# Fitting a minibinder to a helix-turn-helix regulator

The surface covered by this binder is largely hydrophobic: phenylalanines and leucines from the target's helices, a tryptophan on a loop, and a few charged side chains among them. It belongs to a helix-turn-helix transcriptional regulator from Bacillales. The binder, a 79-residue minibinder, meets it with two helices.

Target sequence: MPLSVPIWNEGRVGSVLRLLLMMEFGTLINACRTRAGFSQEKLAEMLNRSRSCISKFEKNKKTVDAETFFRVLDLTNSKDILFSIASGVDFVTIAQQILQVTGVGG

Starting binder sequence: PKSLEEQAMEAGLRTLRAFFRFKEHMMENQAELKSKKGDKKRKRELEARARELFVEFVNAQTEFKRLYRLYMEELAANQ

Here is the predicted structure of the unmutated complex.
């Protein structure tokens, strides 16, 4: 599903906003951390952040910055997820793939 | 000199920064961007900025894809 030119030229602001609202980075952080076997406290220590901060990121109550998100992908050996994001694959699909790999069905 | 891995990861970070900038702009201004009653000149300015940010994201994404493919080919060749 490539997002190709010329999506923007059609003035579809509402569609873009809906896609952005579906992109929940906190869900990805939780999935990557869990797959790596890290507690929130352990990930917080590695990022030099409080456990409360990690919890808020994962619940989408605090907006994560690009550098912190990149660090999470690096620390959890999840750089393949960075490529998926760069290619335009939506986050719901990515989270489901991560959960299937860890064997967590539900 | 930087390795392909370092170049690819730096390009990935630049892509994330560009995407986060675009997302933040759209979300922070969504009320004005969706409004039919607001200042039309202001709305056009916000849309123009959004297009600029999106183009920056697409350009960064294109370079990142190129570098990541080269890096993956390097890994495969060294097996």
């Amino acid at each position: 599903m490539p997002l190709s030119v010329p999506i923007w030229n059609e003035g579809r602001v509402g569609s873009v906003l809906r896609l952005l609202l579906m992109m929940e980075f906190g869900t990805l952080i939780n999935a990557c951390r869990t797959r790596a076997g890290f507690s929130q406290e352990k990930l917080a220590e590695m990022l030099n952040r409080s456990r409360s901060c990690i919890s808020k990121f994962e619940k989408n109550k605090k907006t994560v910055d690009a550098e912190t998100f990149f660090r999470v992908l690096d620390l959890t050996n999840s750089k393949d997820i960075l490529f998926s994001i760069a290619s335009g694959v939506d986050f719901v699909t990515i989270a489901q793939q991560i959960l299937q790999v860890t064997g967590v069905g539900g | 000199p930087k390795s392909l891995e370092e170049q690819a990861m730096e390009a990935g970070l630049r892509t994330l920064r560009a995407f986060f900038r675009f997302k933040e702009h759209m979300m922070e201004n969504q009320a004005e961007l969706k409004s039919k009653k607001g200042d039309k000149k202001r709305k056009r300015e916000l849309e123009a900025r959004a297009r600029e940010l999106f183009v920056e994201f697409v350009n960064a994404q294109t370079e990142f894809k190129r570098l990541y493919r080269l890096y993956m080919e390097e890994l495969a060749a060294n097996q």

Every structure and effect on binding here is a computed guess, presumably a reasonable one, rather than a measurement. Each step makes one or more replacements in the parent, the best binder design so far.

## Step 1: L13V

Problem: Is predicted binding to the target enhanced by L13V, in helix 1?

Solution: No, it is greatly diminished, and the starting design remains the parent. The binder's L13 rests against target F70, whereas the valine variant cannot be placed on the target with confidence. Valine is shorter and branches close to the backbone, so it may fail to reach that ring.

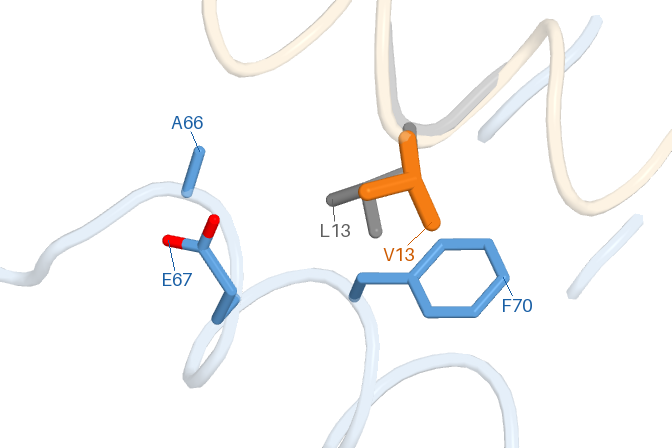
L13V laid onto the parent's pose, with the old side chain gray, the new one orange, and target A66, E67 and F70 blue. In every panel, a dashed line is a polar contact in that particular model; the text follows the consensus of the predictions, so the two can differ.

## Step 2: M9F/L13F/F20L

Problem: Does M9F/L13F/F20L, all in helix 1, make the modelled association less stable?

Solution: Yes, it is predicted to become less stable, so the parent stays. In the parent, M9 and L13 share target F70, and F20 lies among target F25, V64, D65, A66 and F69. The variant sits differently: its F9 meets target L3 and I7, F13 only grazes target L17, and L20 has no consistent partner. Moving aromatic bulk along the helix may spoil the original fit, though no single replacement can be blamed.

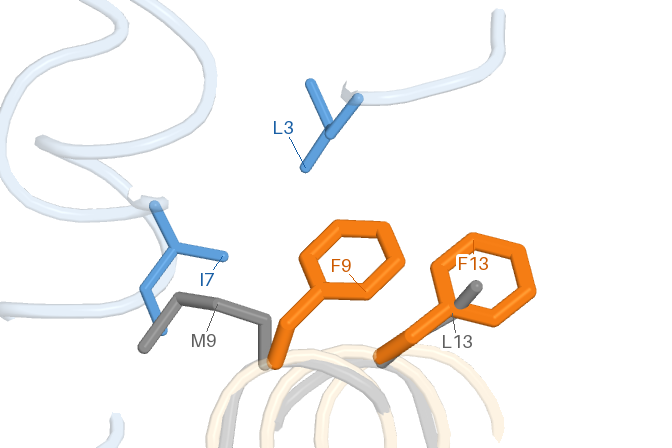
M9F and L13F near target L3 and I7, with the old binder laid onto the new pose.

## Step 3: G12A/L13H

Problem: True or false: the helix 1 variant G12A/L13H is predicted to bind less tightly than the parent.

Solution: False; it is predicted to bind more tightly and becomes the parent. Binder A12 packs against target L82, which glycine hardly reaches, and H13 touches target L82 as well as F70. The pose shifts, bringing binder A8 onto target F83 and letting binder K23 hydrogen-bond to the backbone of target M23, while binder L16 leaves target F69. Alanine plausibly fills a small gap and steadies the helix, but its effect cannot be separated from histidine's.

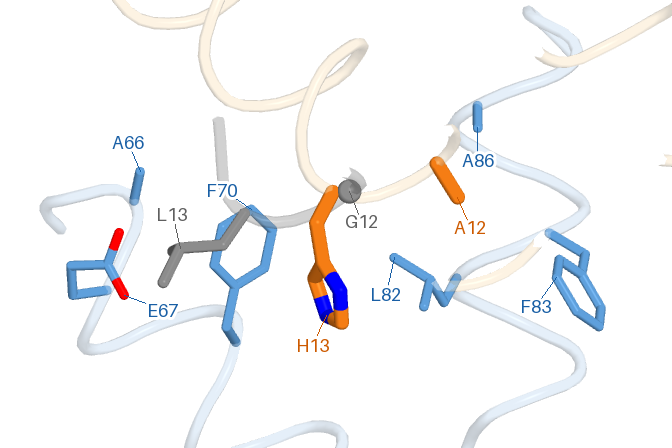
G12A and L13H with target A66, E67, F70, L82, F83 and A86.

## Step 4: F20D/F54Y/V55W

Problem: Is F20D/F54Y/V55W, spanning both helices, likely to hurt the interaction?

Solution: Yes, it is predicted to hurt it badly, and it is dropped. The parent's F20 contacts target F25, A66 and F69, while its F54 and V55 meet target P6 and V5. The variant has no reliable placement. Burying a charged aspartate among phenylalanines is probably costly, although the larger helix 2 side chains could also contribute.

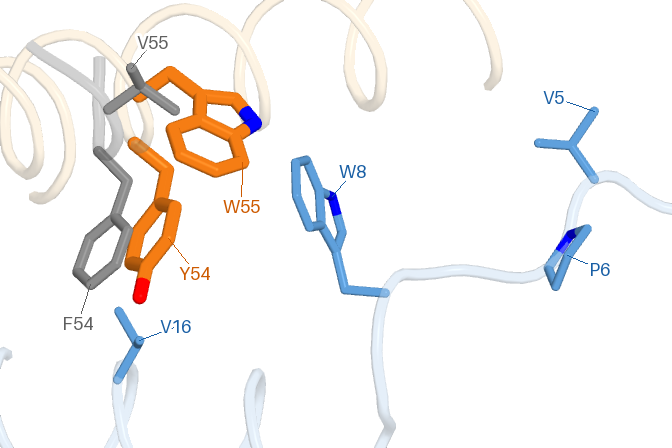
F54Y and V55W with target V5, P6, W8 and V16.

## Step 5: L16V

Problem: Does L16V, in helix 1, enhance computed binding?

Solution: Yes, computed binding is enhanced, and the replacement is carried forward. Leucine touches target F70 and I85; valine keeps both and adds target A86. Nearby, binder A12 gains target F83. Since a smaller side chain gains a partner, it may be letting the helix settle closer to this hydrophobic patch.

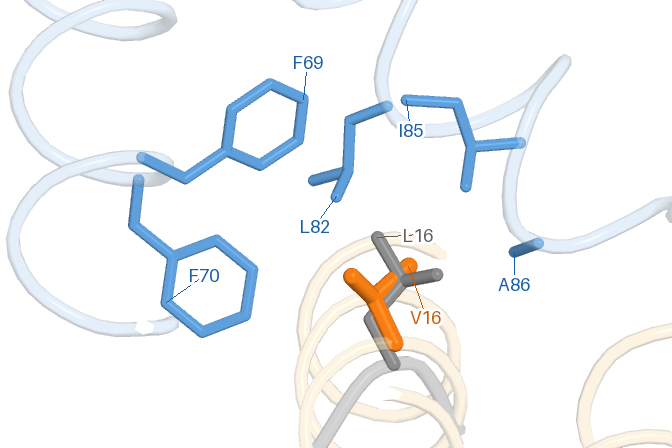
L16V among target F69, F70, L82, I85 and A86.

## Step 6: V16A/F64L/Y68W

Problem: Does V16A/F64L/Y68W, affecting both helices, destabilize the predicted association?

Solution: Yes, the modelled association is far less stable, and the parent is kept. Its V16, F64 and Y68 together cover target F70, F83, I85, A86 and S87. In the variant's different pose, all three leave that patch: A16 brushes target V16 and L20, L64 meets target L17, and W68 lies against target V5, W8 and L21. Shrinking two side chains while enlarging another may destroy the shape that matches the original site.

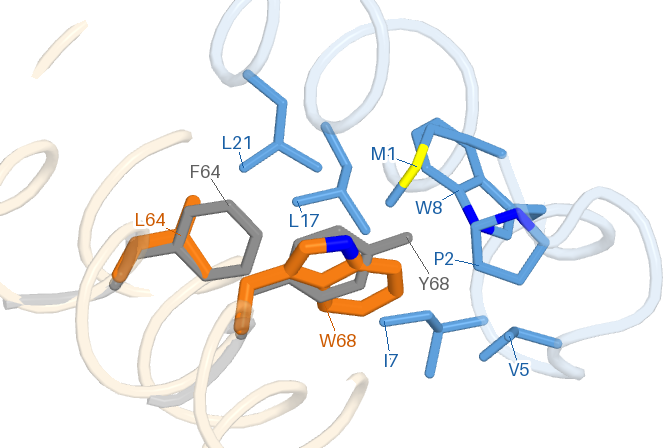
F64L and Y68W near target V5, W8, L17 and L21, with the old binder laid onto the new pose.

## Step 7: R51Q

Problem: True or false: R51Q, in helix 2, is expected to loosen binding.

Solution: False; predicted binding is roughly equal, and the parent stays. Arginine lies against target W8, whereas glutamine contacts target P6 and hydrogen-bonds to its backbone. Binder E47 picks up target W8, but binder F54 loses target V5, I7 and W8. The gains and losses along this loop may cancel.

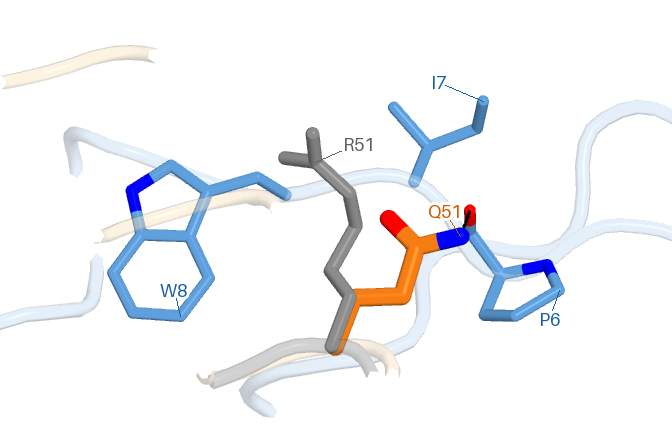
R51Q beside target P6, I7 and W8.

## Step 8: R51A/Y68F

Problem: Would you expect R51A/Y68F, both in helix 2, to hurt the interaction?

Solution: No, the predicted interaction stays about the same, and neither replacement is kept. Binder A51 gives up target W8 and only skims target P6, while F68 packs against target F83 as tyrosine does. Binder Q61 also loses its hydrogen bond to the backbone of target S87. Neither the arginine nor the tyrosine hydroxyl appears essential.

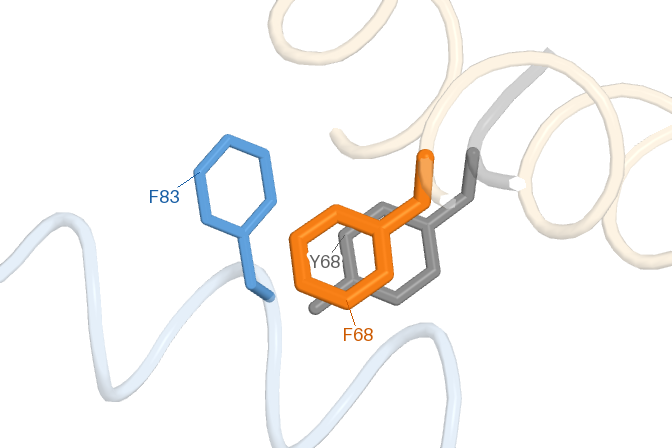
Y68F beside target F83.

## Step 9: H13K/F20M/F54H

Problem: Is modelled binding enhanced by H13K/F20M/F54H, across both helices?

Solution: Yes, it is predicted to be enhanced, and this variant becomes the parent. Binder K13 retains target F70 and L82, presumably through its hydrocarbon stem. Binder M20 keeps target F25, D65, A66 and F69 but loses V64, and binder H54 keeps target I7 while releasing V5 and W8. Elsewhere, binder K23 gains a hydrogen bond to the backbone of target L20, and binder E5 loses its salt bridge to target K79. Flexible chains may adapt well to the target's rings, but the gain belongs to the whole set.

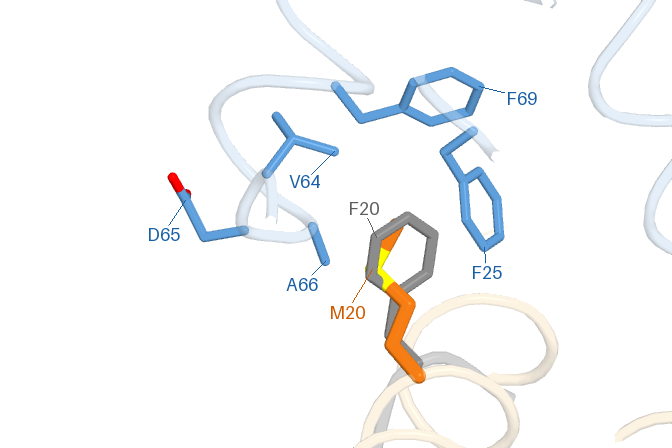
F20M with target F25, V64, D65, A66 and F69.

## Step 10: V55T/K65D/Y68K

Problem: Does V55T/K65D/Y68K, along helix 2, make the computed complex less stable?

Solution: No, predicted stability is about the same, so the parent remains. Binder position 55 has no lasting contact before or after. Binder D65 loses the lysine's contact with target S87, while K68 hydrogen-bonds to that serine and still lies against target F83. The new lysine may compensate for the old one.

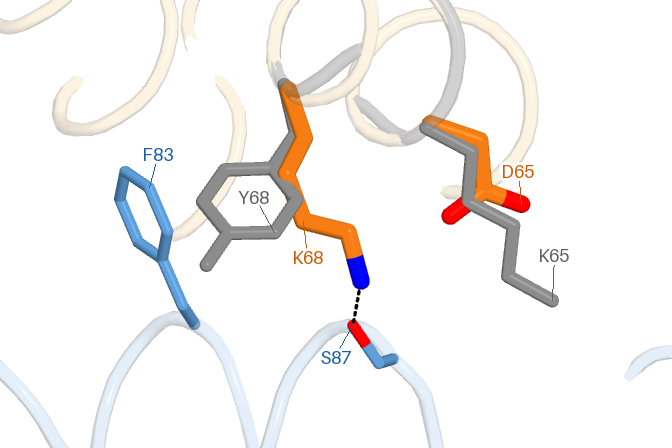
K65D and Y68K with target F83 and S87.

## Step 11: K13R/R51M/Y68K

Problem: True or false: K13R/R51M/Y68K, involving both helices, is predicted to bind less tightly than the parent.

Solution: False; computed binding is roughly equal, and the set is not carried forward. Binder R13 keeps target F70 but loses L82. Binder M51 still touches target W8 but, being uncharged, forfeits the arginine's salt bridge to target E10. Binder K68 again retains target F83 and hydrogen-bonds to S87. Long side chains seem able to supply similar packing despite their different tips.

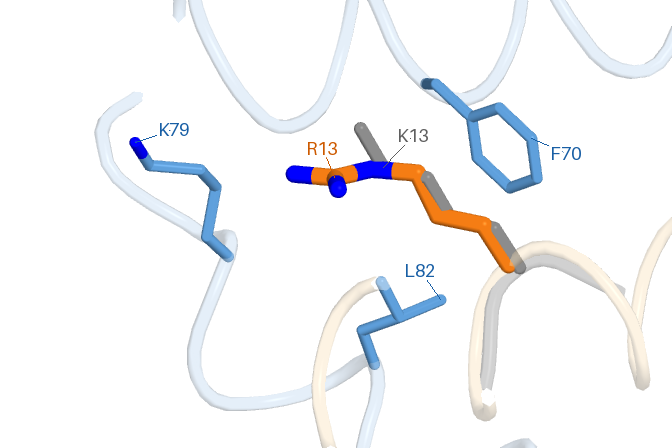
K13R with target F70, K79 and L82.

## Step 12: K13M/M27L/K34Y

Problem: Could you say whether K13M/M27L/K34Y, in helix 1, is likely to hurt the interaction?

Solution: The predicted interaction hardly changes, and the parent stays. Binder M13 holds target F70 without L82, and L27 holds target L21 but loses the methionine's contacts with target L17 and L20. Binder Y34 extends from target L17 onto V13 and G14. Its broad ring may offset the packing lost elsewhere.

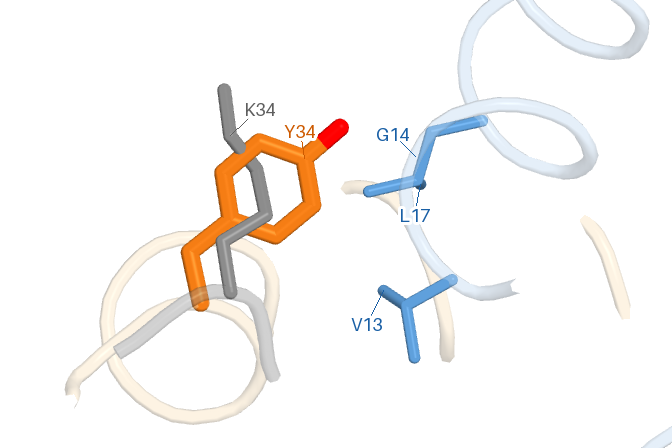
K34Y with target V13, G14 and L17.

## Step 13: M9I/F19L/E47V

Problem: Does M9I/F19L/E47V, spread over both helices, enhance predicted binding?

Solution: Yes, predicted binding improves, making this the new parent. Binder I9 keeps target K79 and F83 but loses L82, and L19 keeps target M23 but loses L20 and F25. In helix 2, E47V removes a negative charge close to target E10, leaving a valine that just grazes target W8. Binder E5 regains its salt bridge to target K79, while binder A12 and V16 recover target F83 and I85. Relief of repulsion and better seating of helix 1 are both plausible causes, and this step cannot distinguish them.

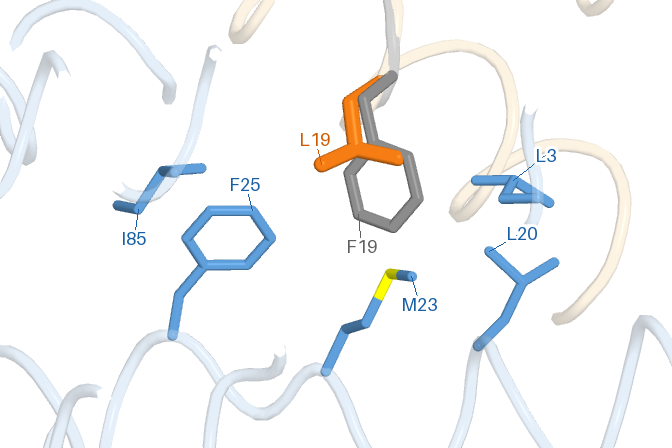
F19L with target L3, L20, M23, F25 and I85.

## Step 14: I9A/M20F

Problem: Does I9A/M20F, in helix 1, make the modelled association less stable?

Solution: No, computed stability is about the same, and the parent is retained. The short binder A9 keeps target F83 but no longer reaches K79. Binder F20 covers target F25, A66 and F69, as methionine does, and adds V64 and D65. This pocket appears to accept either large hydrophobic side chain, although opposing effects of the two replacements could be hidden.

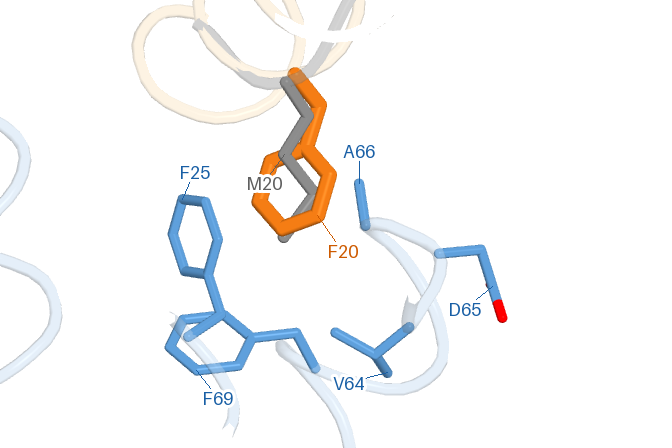
M20F among target F25, V64, D65, A66 and F69.

## Step 15: L33F/K65A

Problem: True or false: L33F/K65A, with one replacement in each helix, weakens predicted binding.

Solution: False; modelled binding is roughly equal, so the parent stands. Binder F33 packs against target V13, which leucine scarcely reaches, while A65 gives up target S87. Either these contacts contribute little or they balance each other.

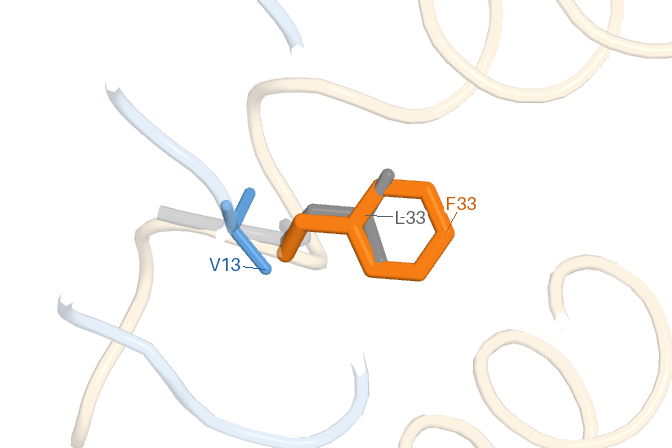
L33F beside target V13.

## Step 16: R17Y/F57Y/V58I

Problem: Is R17Y/F57Y/V58I, across both helices, likely to harm the interaction?

Solution: No, it is expected to stay about the same, and the set is not kept. Binder Y17 loses the arginine's salt bridge to target E67 but keeps F70 and adds A66. In helix 2, Y57 and I58 give up packing on target L3 and S4 for glancing contacts. A new salt bridge between binder K13 and target D74 may help make up the difference.

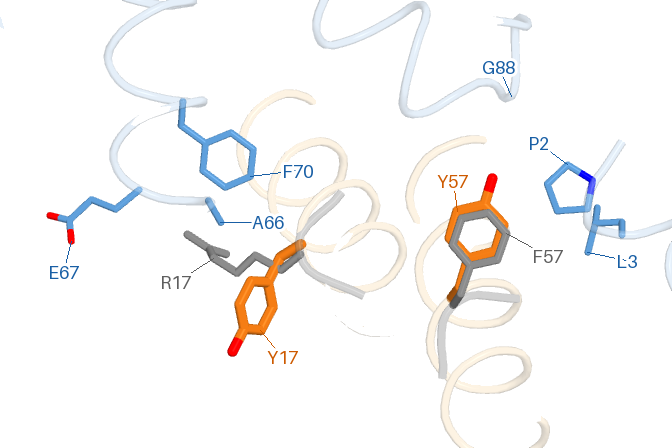
R17Y and F57Y with target P2, L3, A66, E67, F70 and G88.

## The resulting design

The best design is the variant from step 13, predicted to bind far better than the start and modelled with a confident interface. Relative to the start, it carries M9I/G12A/L13K/L16V/F19L/F20M/E47V/F54H.

Final binder sequence: PKSLEEQAIEAAKRTVRALMRFKEHMMENQAELKSKKGDKKRKRELVARARELHVEFVNAQTEFKRLYRLYMEELAANQ

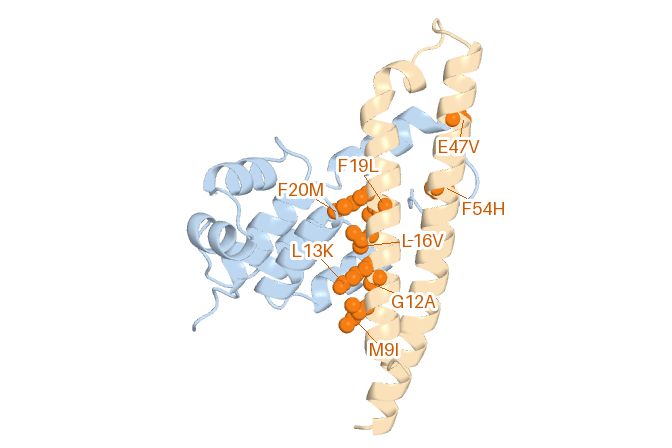
The whole final complex, with the target pale blue, the binder pale orange, and side chains that differ from the start as orange spheres.

## What this target wants from a binder

The predictions favor close packing of binder helix 1 against target F25, F69, F70, L82 and F83. Compact side chains suit binder positions 12 and 16: alanine at 12, and at 16 valine, the only improvement shown in isolation. Position 13 appears to need enough reach to lie on target F70, which histidine, lysine, arginine and methionine all provide. Position 20 favors methionine or phenylalanine against target F25, A66 and F69.

Further along, binder F22, M26 and M27 cover the hydrophobic patch around target L17 and L20, and binder K23 hydrogen-bonds to the target backbone, though their individual importance is untested. In helix 2, F64 and a ring or long chain at 68 cover target F83, while binder positions 51 and 65 tolerate varied side chains. An uncharged residue at 47 may be preferable near target E10.

The predictions argue most directly against valine at binder position 13. With less certainty, because these replacements come in groups, they also discourage aspartate or leucine at 20, paired phenylalanines at 9 and 13, and shrinking 16 and 64 while placing tryptophan at 68.